A tyrosine on one of the target's helices lies at the middle of this binding site, with leucines on one side and a rim of charged side chains around it. The target is a TetR-type helix-turn-helix domain protein from Bacillota, and the binder is a helical minibinder of 86 residues. All structures and outcomes here come from computational prediction, and real binding may differ.

Target sequence: MARSKEFDTSLVLHKAMEVFGHYGYEGTSLQNLLDGLGIARQSLYDTYGTKRDLFIKAVKHYVNEKSDAVISYLERPGSVKQAIADIFHEIVAVLQDGERRKECFIMHSAIDQVPHDPEIAAFFERDMTRLVEAFYEALVRARNQGELSGNRDLLALARYLYHERYSLTQVAKLTTDPKVLDDIAAVTLSKLDN

Starting binder: MTPEEYLEEVLRNIERMSLEEGEREAERVWELAMREHSEFLRRVRENPSPASVARAARELAEMRERIDRAIYALFAIIDRREAEAQ

Modelled complex:
């Protein structure tokens, strides 16, 4: 019997993040997921398991896609400063979009709601390491290309950039004023100026 | 009532469930797995010794098997009730 659900796994997990973003984790029922995903009950359980199992898979998928996109920006030929600007403008655009920001919020909720889960902790630790390394390697390239002075602590700057990208979500929870996120991004990017 | 006793009661009553009762119970059993996993994490946090963790993991695995059995039975009765309604 042919297995047809492998191509749909990415789409299903993407849709699951939309459903969890709309209802919140606690507020999402089994029926909400069945309706939103458009798959049979048995398929949902067979492939993804329980609400928690599905949620963790959806969050991991979401985080992996966003981190892959960041790394893709950083690996582009040309200006590293422009690549980093594009990364920050993208997350600001996501956080200013009423629907897309919900997924960002639910991802941060996952970090907070399961603080002692070794699987989740290890996943986010690996994601942080992966992104900091990508920022660091890009900053080394920026220095070699003459975009940054040679006297900068590039690892500290990479850690700072990682932190600022992830922390923007906390500010977005407190305000919808687009100038606030824009101001923070501008100051963050100014750290790249010599 | 223990989670094991609850799941056994669900299985005992399953043939009498309406569609709505089956859906409601499926949601409860689906959510029970989350509660049992949270309890596992709590036990690991309170006593992280390898022997204690192994025991907690075995008990969680046994509970997951009971949950699987109940939830597939509930899905089957839901499907049957849906077919009868058409």
């Amino acid at each position: 019997m042919a297995r047809s659900k492998e191509f749909d796994t990415s789409l299903v997990l993407h849709k699951a993040m939309e459903v969890f973003g709309h209802y919140g984790y606690e507020g999402t029922s089994l029926q909400n997921l069945l309706d939103g995903l458009g798959i049979a009950r048995q398929s949902l359980y067979d492939t993804y398991g329980t609400k928690r199992d599905l949620f963790i898979k959806a969050v991991k998928h979401y985080v992996n896609e966003k981190s892959d996109a960041v790394i893709s920006y950083l690996e582009r030929p040309g200006s590293v400063k422009q690549a980093i600007a594009d990364i920050f403008h993208e997350i600001v655009a996501v956080l200013q979009d009423g629907e897309r920001r919900k997924e960002c919020f639910i991802m941060h909720s996952a970090i907070d709601q399961v603080p002692h889960d070794p699987e989740i902790a290890a996943f986010f630790e690996r994601d942080m390491t992966r992104l900091v390394e990508a920022f660091y390697e890009a900053l080394v390239r920026a220095r070699n290309q003459g975009e940054l002075s040679g006297n900068r602590d590039l690892l500290a700057l990479a850690r700072y950039l990682y932190h600022e990208r992830y922390s923007l979500t906390q500010v977005a929870k407190l305000t919808t004023d687009p100038k606030v996120l824009d101001d923070i991004a501008a100051v963050t990017l100014s750290k790249l100026d010599n | 009532m223990t989670p094991e006793e609850y799941l056994e009661e669900v299985l005992r009553n399953i043939e009498r469930m309406s569609l709505e009762e089956g859906e409601r119970e499926a949601e409860r059993v689906w959510e029970l797995a989350m509660r049992e996993h949270s309890e596992f994490l709590r036990r690991v946090r309170e006593n992280p010794s390898p022997a204690s963790v192994a025991r907690a993991a075995r008990e969680l695995a046994e509970m997951r098997e009971r949950i699987d059995r109940a939830i597939y039975a509930l899905f089957a009765i839901i499907d049957r009730r849906e077919a009868e309604a058409q």

At the start, the binder's Trp30, Ile71, Tyr72 and Phe75 surround that tyrosine, the target's Tyr45. The binder's second helix extends toward the target's His116 and Asp117, while its third carries Asp79 and Glu82 to the target's Arg41. Each mutant is compared with the working design, the best one found up to that point, and substitutions always refer to the binder.

## Mutant 1: L41F

The binder's Leu41, in the second helix, rests against the target's Asp117. When L41F is modeled, the stability of the complex is about the same, and the leucine stays. The ring reaches the target's His116 and Pro118 as well, so this loop appears to accommodate a larger side chain without rewarding it.

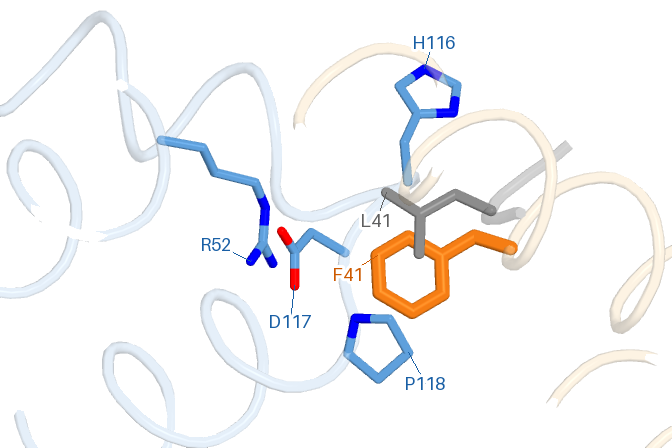
L41F beside the target's His116, Asp117 and Pro118, with the old side chain in gray, the new one in orange and target residues in blue. Dashes in these pictures mark polar contacts in a single prediction; a bond that most other predictions lack is treated as absent in the text.

## Mutant 2: F75L

The binder's Phe75, in the third helix, lies among the target's Leu30, Arg41, Gln42 and Tyr45. The short version for F75L: likely much worse binding. The model cannot place the mutant reliably. Leucine is still hydrophobic, but probably lacks the reach and flat face needed to cover this patch.

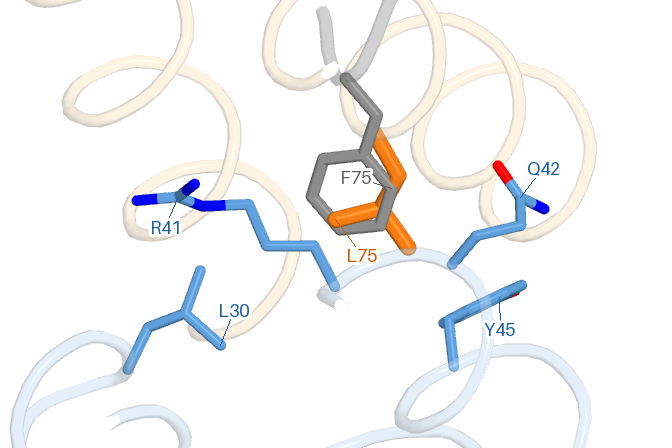
F75L with the target's Leu30, Arg41, Gln42 and Tyr45.

## Mutant 3: E27R

The binder's Glu27, early in the second helix, touches the target's Ser29 and Leu30 and hydrogen bonds to the backbone of the latter. Relative to the working design, E27R makes the predicted interaction far weaker. No dependable binding mode emerges. A carboxylate can accept a hydrogen bond from a backbone NH, a role arginine is unlikely to fill.

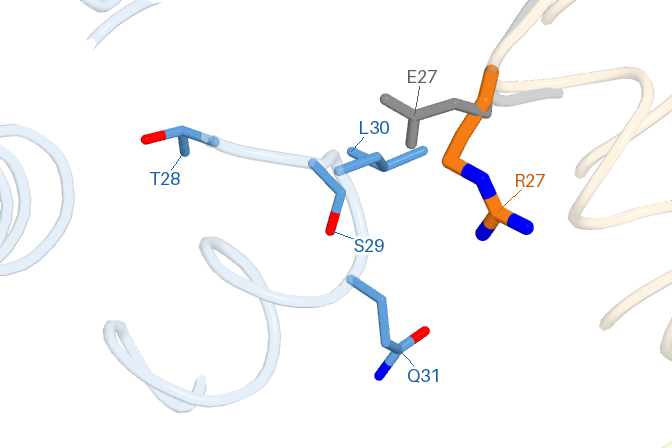
E27R, overlaid on the earlier pose, near the target's Ser29, Leu30 and Gln31.

## Mutant 4: F75Y

This substitution adds a hydroxyl to the binder's Phe75, the ring that meets the target's Leu30, Arg41, Gln42 and Tyr45. When F75Y is modeled, the complex is severely destabilized, and the binder's placement becomes uncertain. The hydroxyl may be crowded or buried without a partner. Together with F75L, this suggests a close fit around phenylalanine.

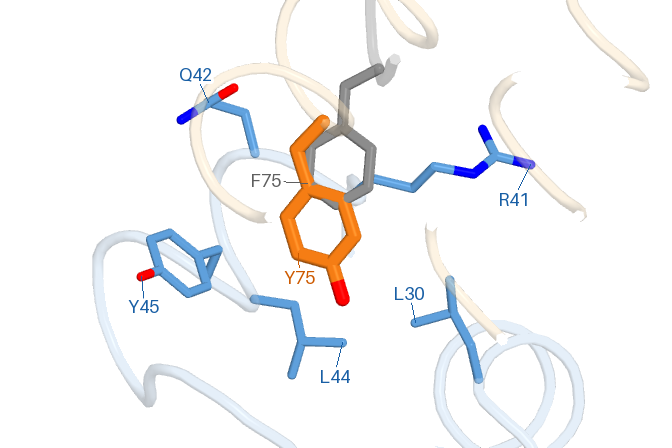
F75Y among the target's Leu30, Arg41, Gln42, Leu44 and Tyr45.

## Mutant 5: R45Y, R64K, I78F

The binder's Arg45 touches the target's His116, its Arg64 forms a salt bridge with the target's Asp53, and its Ile78 leans on the target's Arg41. The short version for the trio: likely much worse binding. There is no trustworthy complex to inspect. Lysine keeps the charge with less reach, and the new rings add bulk, but their effects cannot be separated.

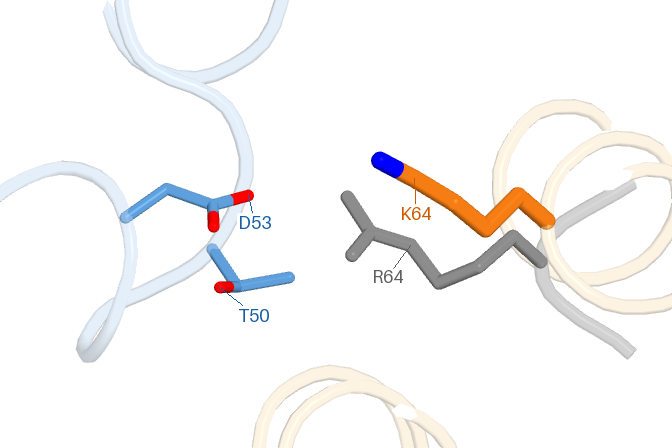
R64K near the target's Thr50 and Asp53.

## Mutant 6: M34E

The binder's Met34, midway along the second helix, sits against the target's Tyr25. Relative to the working design, M34E makes the predicted interaction far stronger, and it is carried forward. Glutamate preserves the contact and adds a hydrogen bond to that tyrosine. This bond, in a neighborhood that includes the target's Lys51 and Arg52, plausibly outweighs repulsion from the target's nearby Glu26.

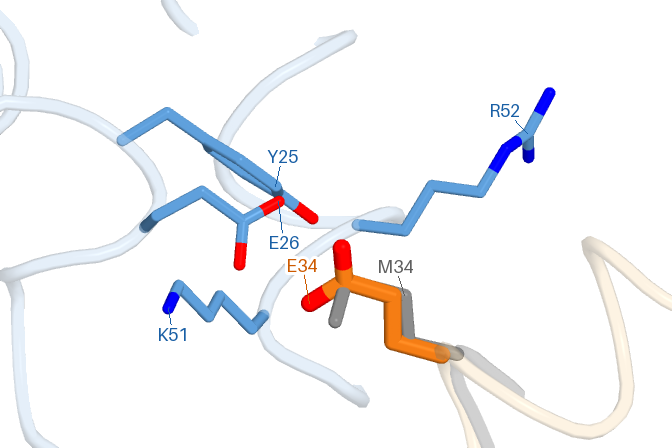
M34E with the target's Tyr25, Glu26, Lys51 and Arg52.

## Mutant 7: W30Y

The binder's Trp30, in the second helix, spans the target's Ser29, Leu30, Leu33, Tyr45, Thr50 and Lys51. When W30Y is modeled, the complex is stabilized, and the tyrosine joins the working design. It gives up the target's Ser29, keeps the other neighbors and hydrogen bonds to the backbone of the target's Lys51. The binder's Glu27 also gains a bond to the backbone of the target's Gln31. The slimmer ring may let both settle against the main chain.

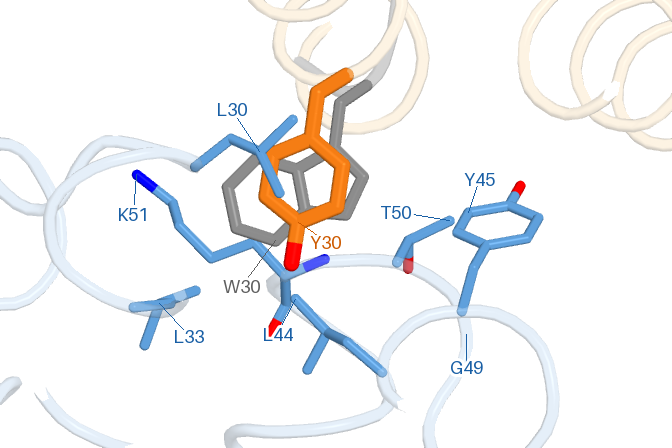
W30Y among the target's Leu30, Leu33, Tyr45, Thr50 and Lys51.

## Mutant 8: Y30L, R64D, F75Y

The binder's Tyr30 and Phe75 both meet the target's Leu30 and Tyr45, while its Arg64 touches the target's Thr50 and pairs with Asp53. The short version for these substitutions: likely much worse binding. The prediction settles on no clear arrangement. F75Y is already costly alone, so the result says little about removing the ring at position 30 or facing one aspartate with another.

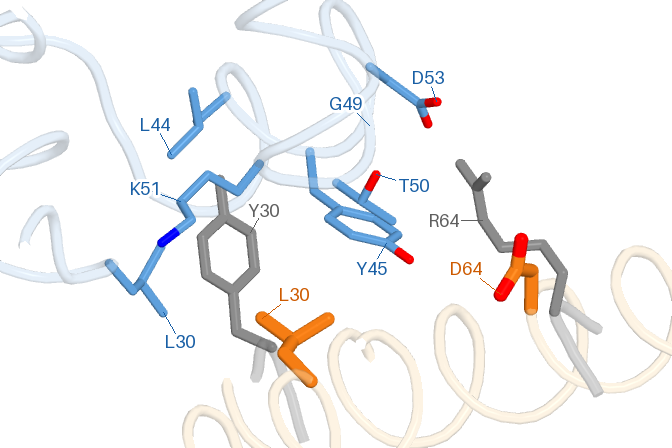
Y30L and R64D, overlaid on the earlier pose, with the target's Leu30, Tyr45, Thr50, Lys51 and Asp53.

## Mutant 9: R64Q

Here the binder's Arg64, the third-helix partner of the target's Thr50 and Asp53, changes alone. Relative to the working design, R64Q makes the predicted interaction far weaker, with no credible docking. Glutamine is polar but shorter and neutral, so losing the salt bridge is a likely cause. The earlier mutant containing lysine leaves open whether charge alone would suffice.

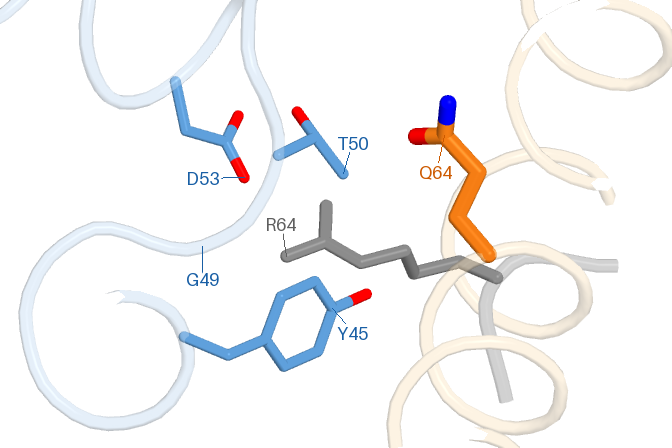
R64Q, overlaid on the earlier pose, near the target's Tyr45, Thr50 and Asp53.

## Mutant 10: A26L, Y30W, E34M

The binder's Ala26 only grazes the target's Leu30, while its Tyr30 and Glu34 hydrogen bond to the target's Lys51 backbone and Tyr25, respectively. When this combination is modeled, the complex is strongly destabilized, and its geometry is unresolved. The mutant amounts to the starting binder plus A26L. Undoing both earlier gains probably contributes, and the leucine may add crowding.

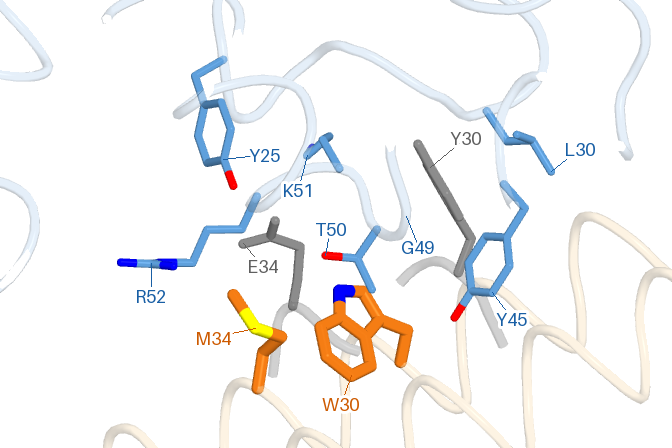
Y30W and E34M, overlaid on the earlier pose, with the target's Tyr25, Leu30, Tyr45 and Lys51.

## Mutant 11: S38F

The binder's Ser38, in the second helix, has no persistent contact with the target. The short version for S38F: likely much worse binding. The model finds no convincing placement, so contacts offer no explanation. One possibility is that the ring lacks room in this sequence, where the binder's His37 is its neighbor.

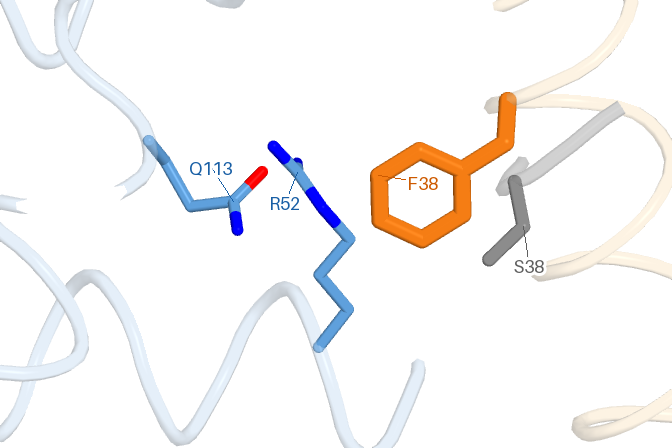
S38F near the target's Arg52 and Gln113.

## Mutant 12: H37Q

The binder's His37, also in the second helix, lies against the target's Arg52 and hydrogen bonds to it. Relative to the working design, H37Q makes the predicted interaction weaker, and it is set aside. Glutamine still touches the arginine but loses the hydrogen bond. With nothing gained in exchange here, that loss may explain the decline.

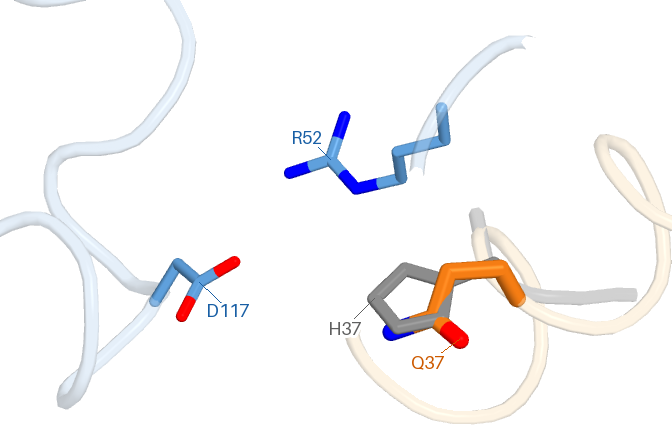
H37Q with the target's Arg52 and Asp117.

## Mutant 13: F40Y

The binder's Phe40 belongs to the second helix and makes no lasting target contact. When F40Y is modeled, the complex is greatly destabilized, and the binder has no well-defined position. Interface contacts do not account for this. The hydroxyl might disturb packing between the binder's own helices.

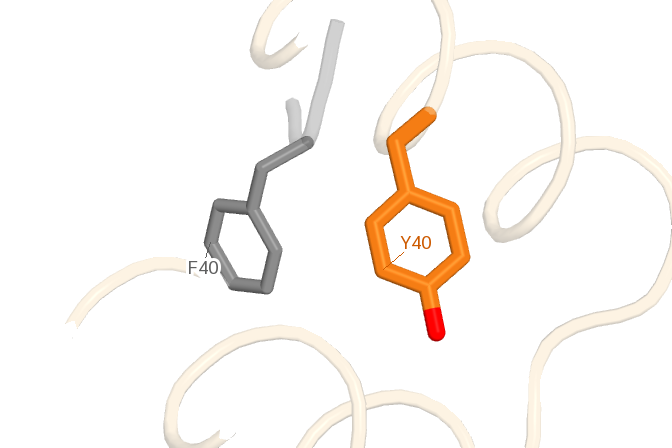
F40Y, overlaid on the earlier pose, with no target residue near enough to show.

## Mutant 14: R28E

The binder's Arg28, in the second helix, likewise has no regular partner on the target. The short version for R28E: likely no change in binding, and the arginine stays. Glutamate finds no partner either. The side chain probably faces solvent, where reversing a charge matters little.

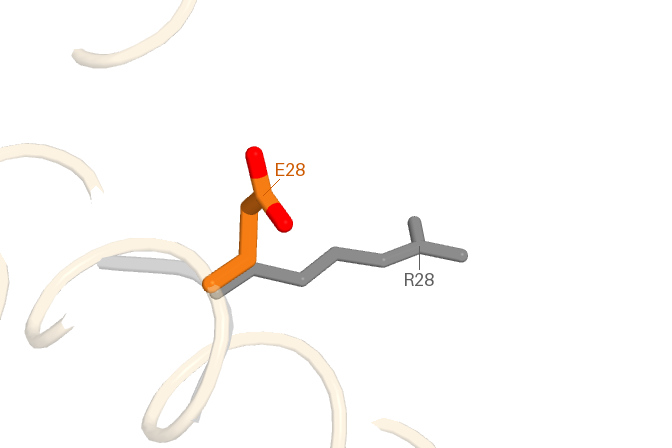
R28E, with no target residue close enough to draw.

## Mutant 15: V10I, H37Q, S38F

The binder's Val10, in the first helix, and Ser38 make no sustained target contact, while its His37 hydrogen bonds to the target's Arg52. Relative to the working design, these substitutions make the predicted interaction stronger, and all three are carried forward.

The binder's Phe38 now lies against the target's Arg52. Its Gln37 touches that arginine and the target's Thr50, and hydrogen bonds to the target's Thr50 and Asp53. The binder's Ile10 stays out of the interface. Around the target's Tyr45, the binder's Arg64 gains a hydrogen bond, while its Asp68 keeps one but loses its packing contact.

H37Q and S38F each score as setbacks alone, so the substitutions appear to depend on one another. Flexible glutamine may make room for the ring, which can then cover the arginine while the amide bonds elsewhere. A contribution from V10I cannot be excluded.

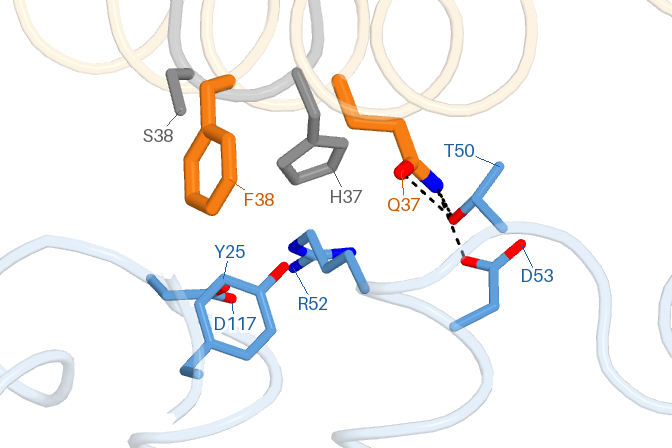
H37Q and S38F with the target's Thr50, Arg52 and Asp53.

## Mutant 16: L41N, D68M, Y72Q

The binder's Leu41 touches the target's Asp117, and its Asp68 hydrogen bonds to the target's Tyr45. Its Tyr72 covers the target's Gln42, Tyr45 and Asp46, bonding to the aspartate. When these substitutions are modeled, the complex is heavily destabilized.

The binder's Asn41 loses contact, and its Met68 touches the target's Tyr45 without a hydrogen bond. Its Gln72 bonds to the target's Asp46 and Gln42 backbone but lacks the ring's packing. The binder's Gln37 also lets go of the target's Thr50 and Asp53. These losses probably add up, though no single substitution can be blamed.

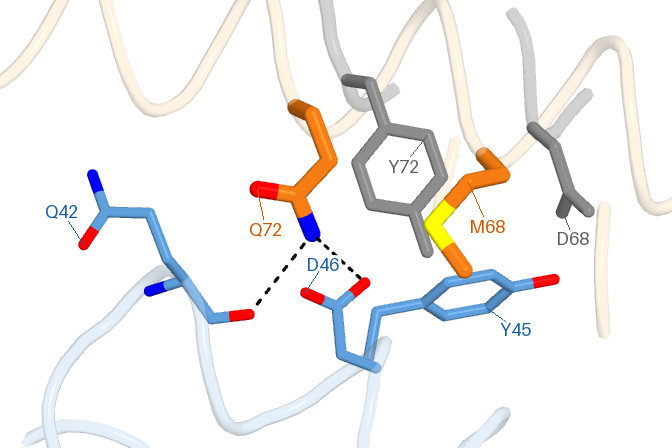
Y72Q and D68M with the target's Gln42, Tyr45 and Asp46.

## Mutant 17: R45F

The binder's Arg45, late in the second helix, just brushes the target's His116. The short version for R45F: likely much worse binding. No reliable pose results, and so light a contact hardly explains it. The earlier mutant containing R45Y also fares poorly, which hints that a rigid ring suits this edge less well than a flexible, charged chain.

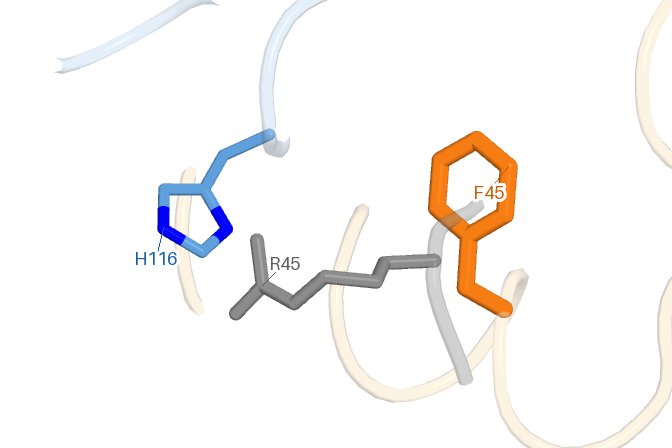
R45F, overlaid on the earlier pose, beside the target's His116.

## Mutant 18: A33V

The binder's Ala33, in the second helix, sits against the target's Thr50. Relative to the working design, A33V makes the predicted interaction far weaker. Valine keeps that contact and the binder's Arg45 gains one with the target's His116, but the binder's Gln37 and Leu41 part from the target's Arg52 and Asp117, respectively. The branched side chain may act as a wedge that shifts the helix.

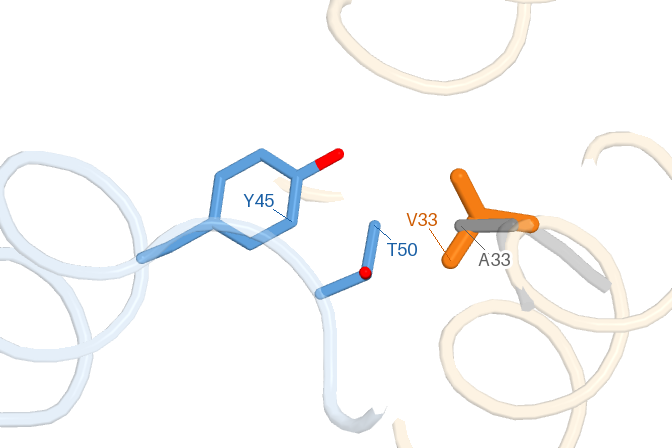
A33V with the target's Tyr45 and Thr50.

## What the target wants

The best design is mutant 15, which carries V10I, W30Y, M34E, H37Q and S38F. Its interface is modeled with confidence, and it is predicted to bind far better than the starting binder.

Final binder: MTPEEYLEEILRNIERMSLEEGEREAERVYELAEREQFEFLRRVRENPSPASVARAARELAEMRERIDRAIYALFAIIDRREAEAQ

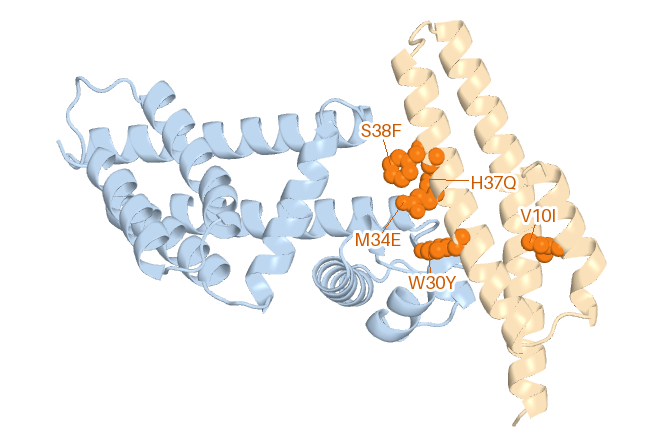
The final complex, with the target in pale blue, the binder in pale orange and side chains that differ from the start as orange spheres.

The predictions favor closely fitted rings around the target's Leu30 and Tyr45: tyrosine at binder position 30, where it also bonds to the backbone, and phenylalanine at 75. The binder's Ile71, Tyr72 and Asp68 complete the setting of the target's Tyr45, although none is tested alone.

Around this center, the predictions favor matched polar partners. The binder's Glu27 bonds to the backbone of the target's Leu30 and Gln31, and its Arg64 pairs with the target's Asp53. Its Glu34 bonds to the target's Tyr25 and, in the final model, forms a salt bridge with the target's Lys51. The binder's Gln37 and Phe38 are favored together, in the presence of Ile10, at the target's Thr50, Arg52 and Asp53. The binder's Asp79 and Glu82 pair with the target's Arg41 but remain untested.

On the binder, the predictions argue against extra bulk at position 33, leucine or tyrosine at 75, a positive charge at 27, loss of the charge at 64, a hydroxyl on Phe40 and a ring at 45. Positions 28 and 41 tolerate glutamate and phenylalanine, respectively, with no expected gain in binding.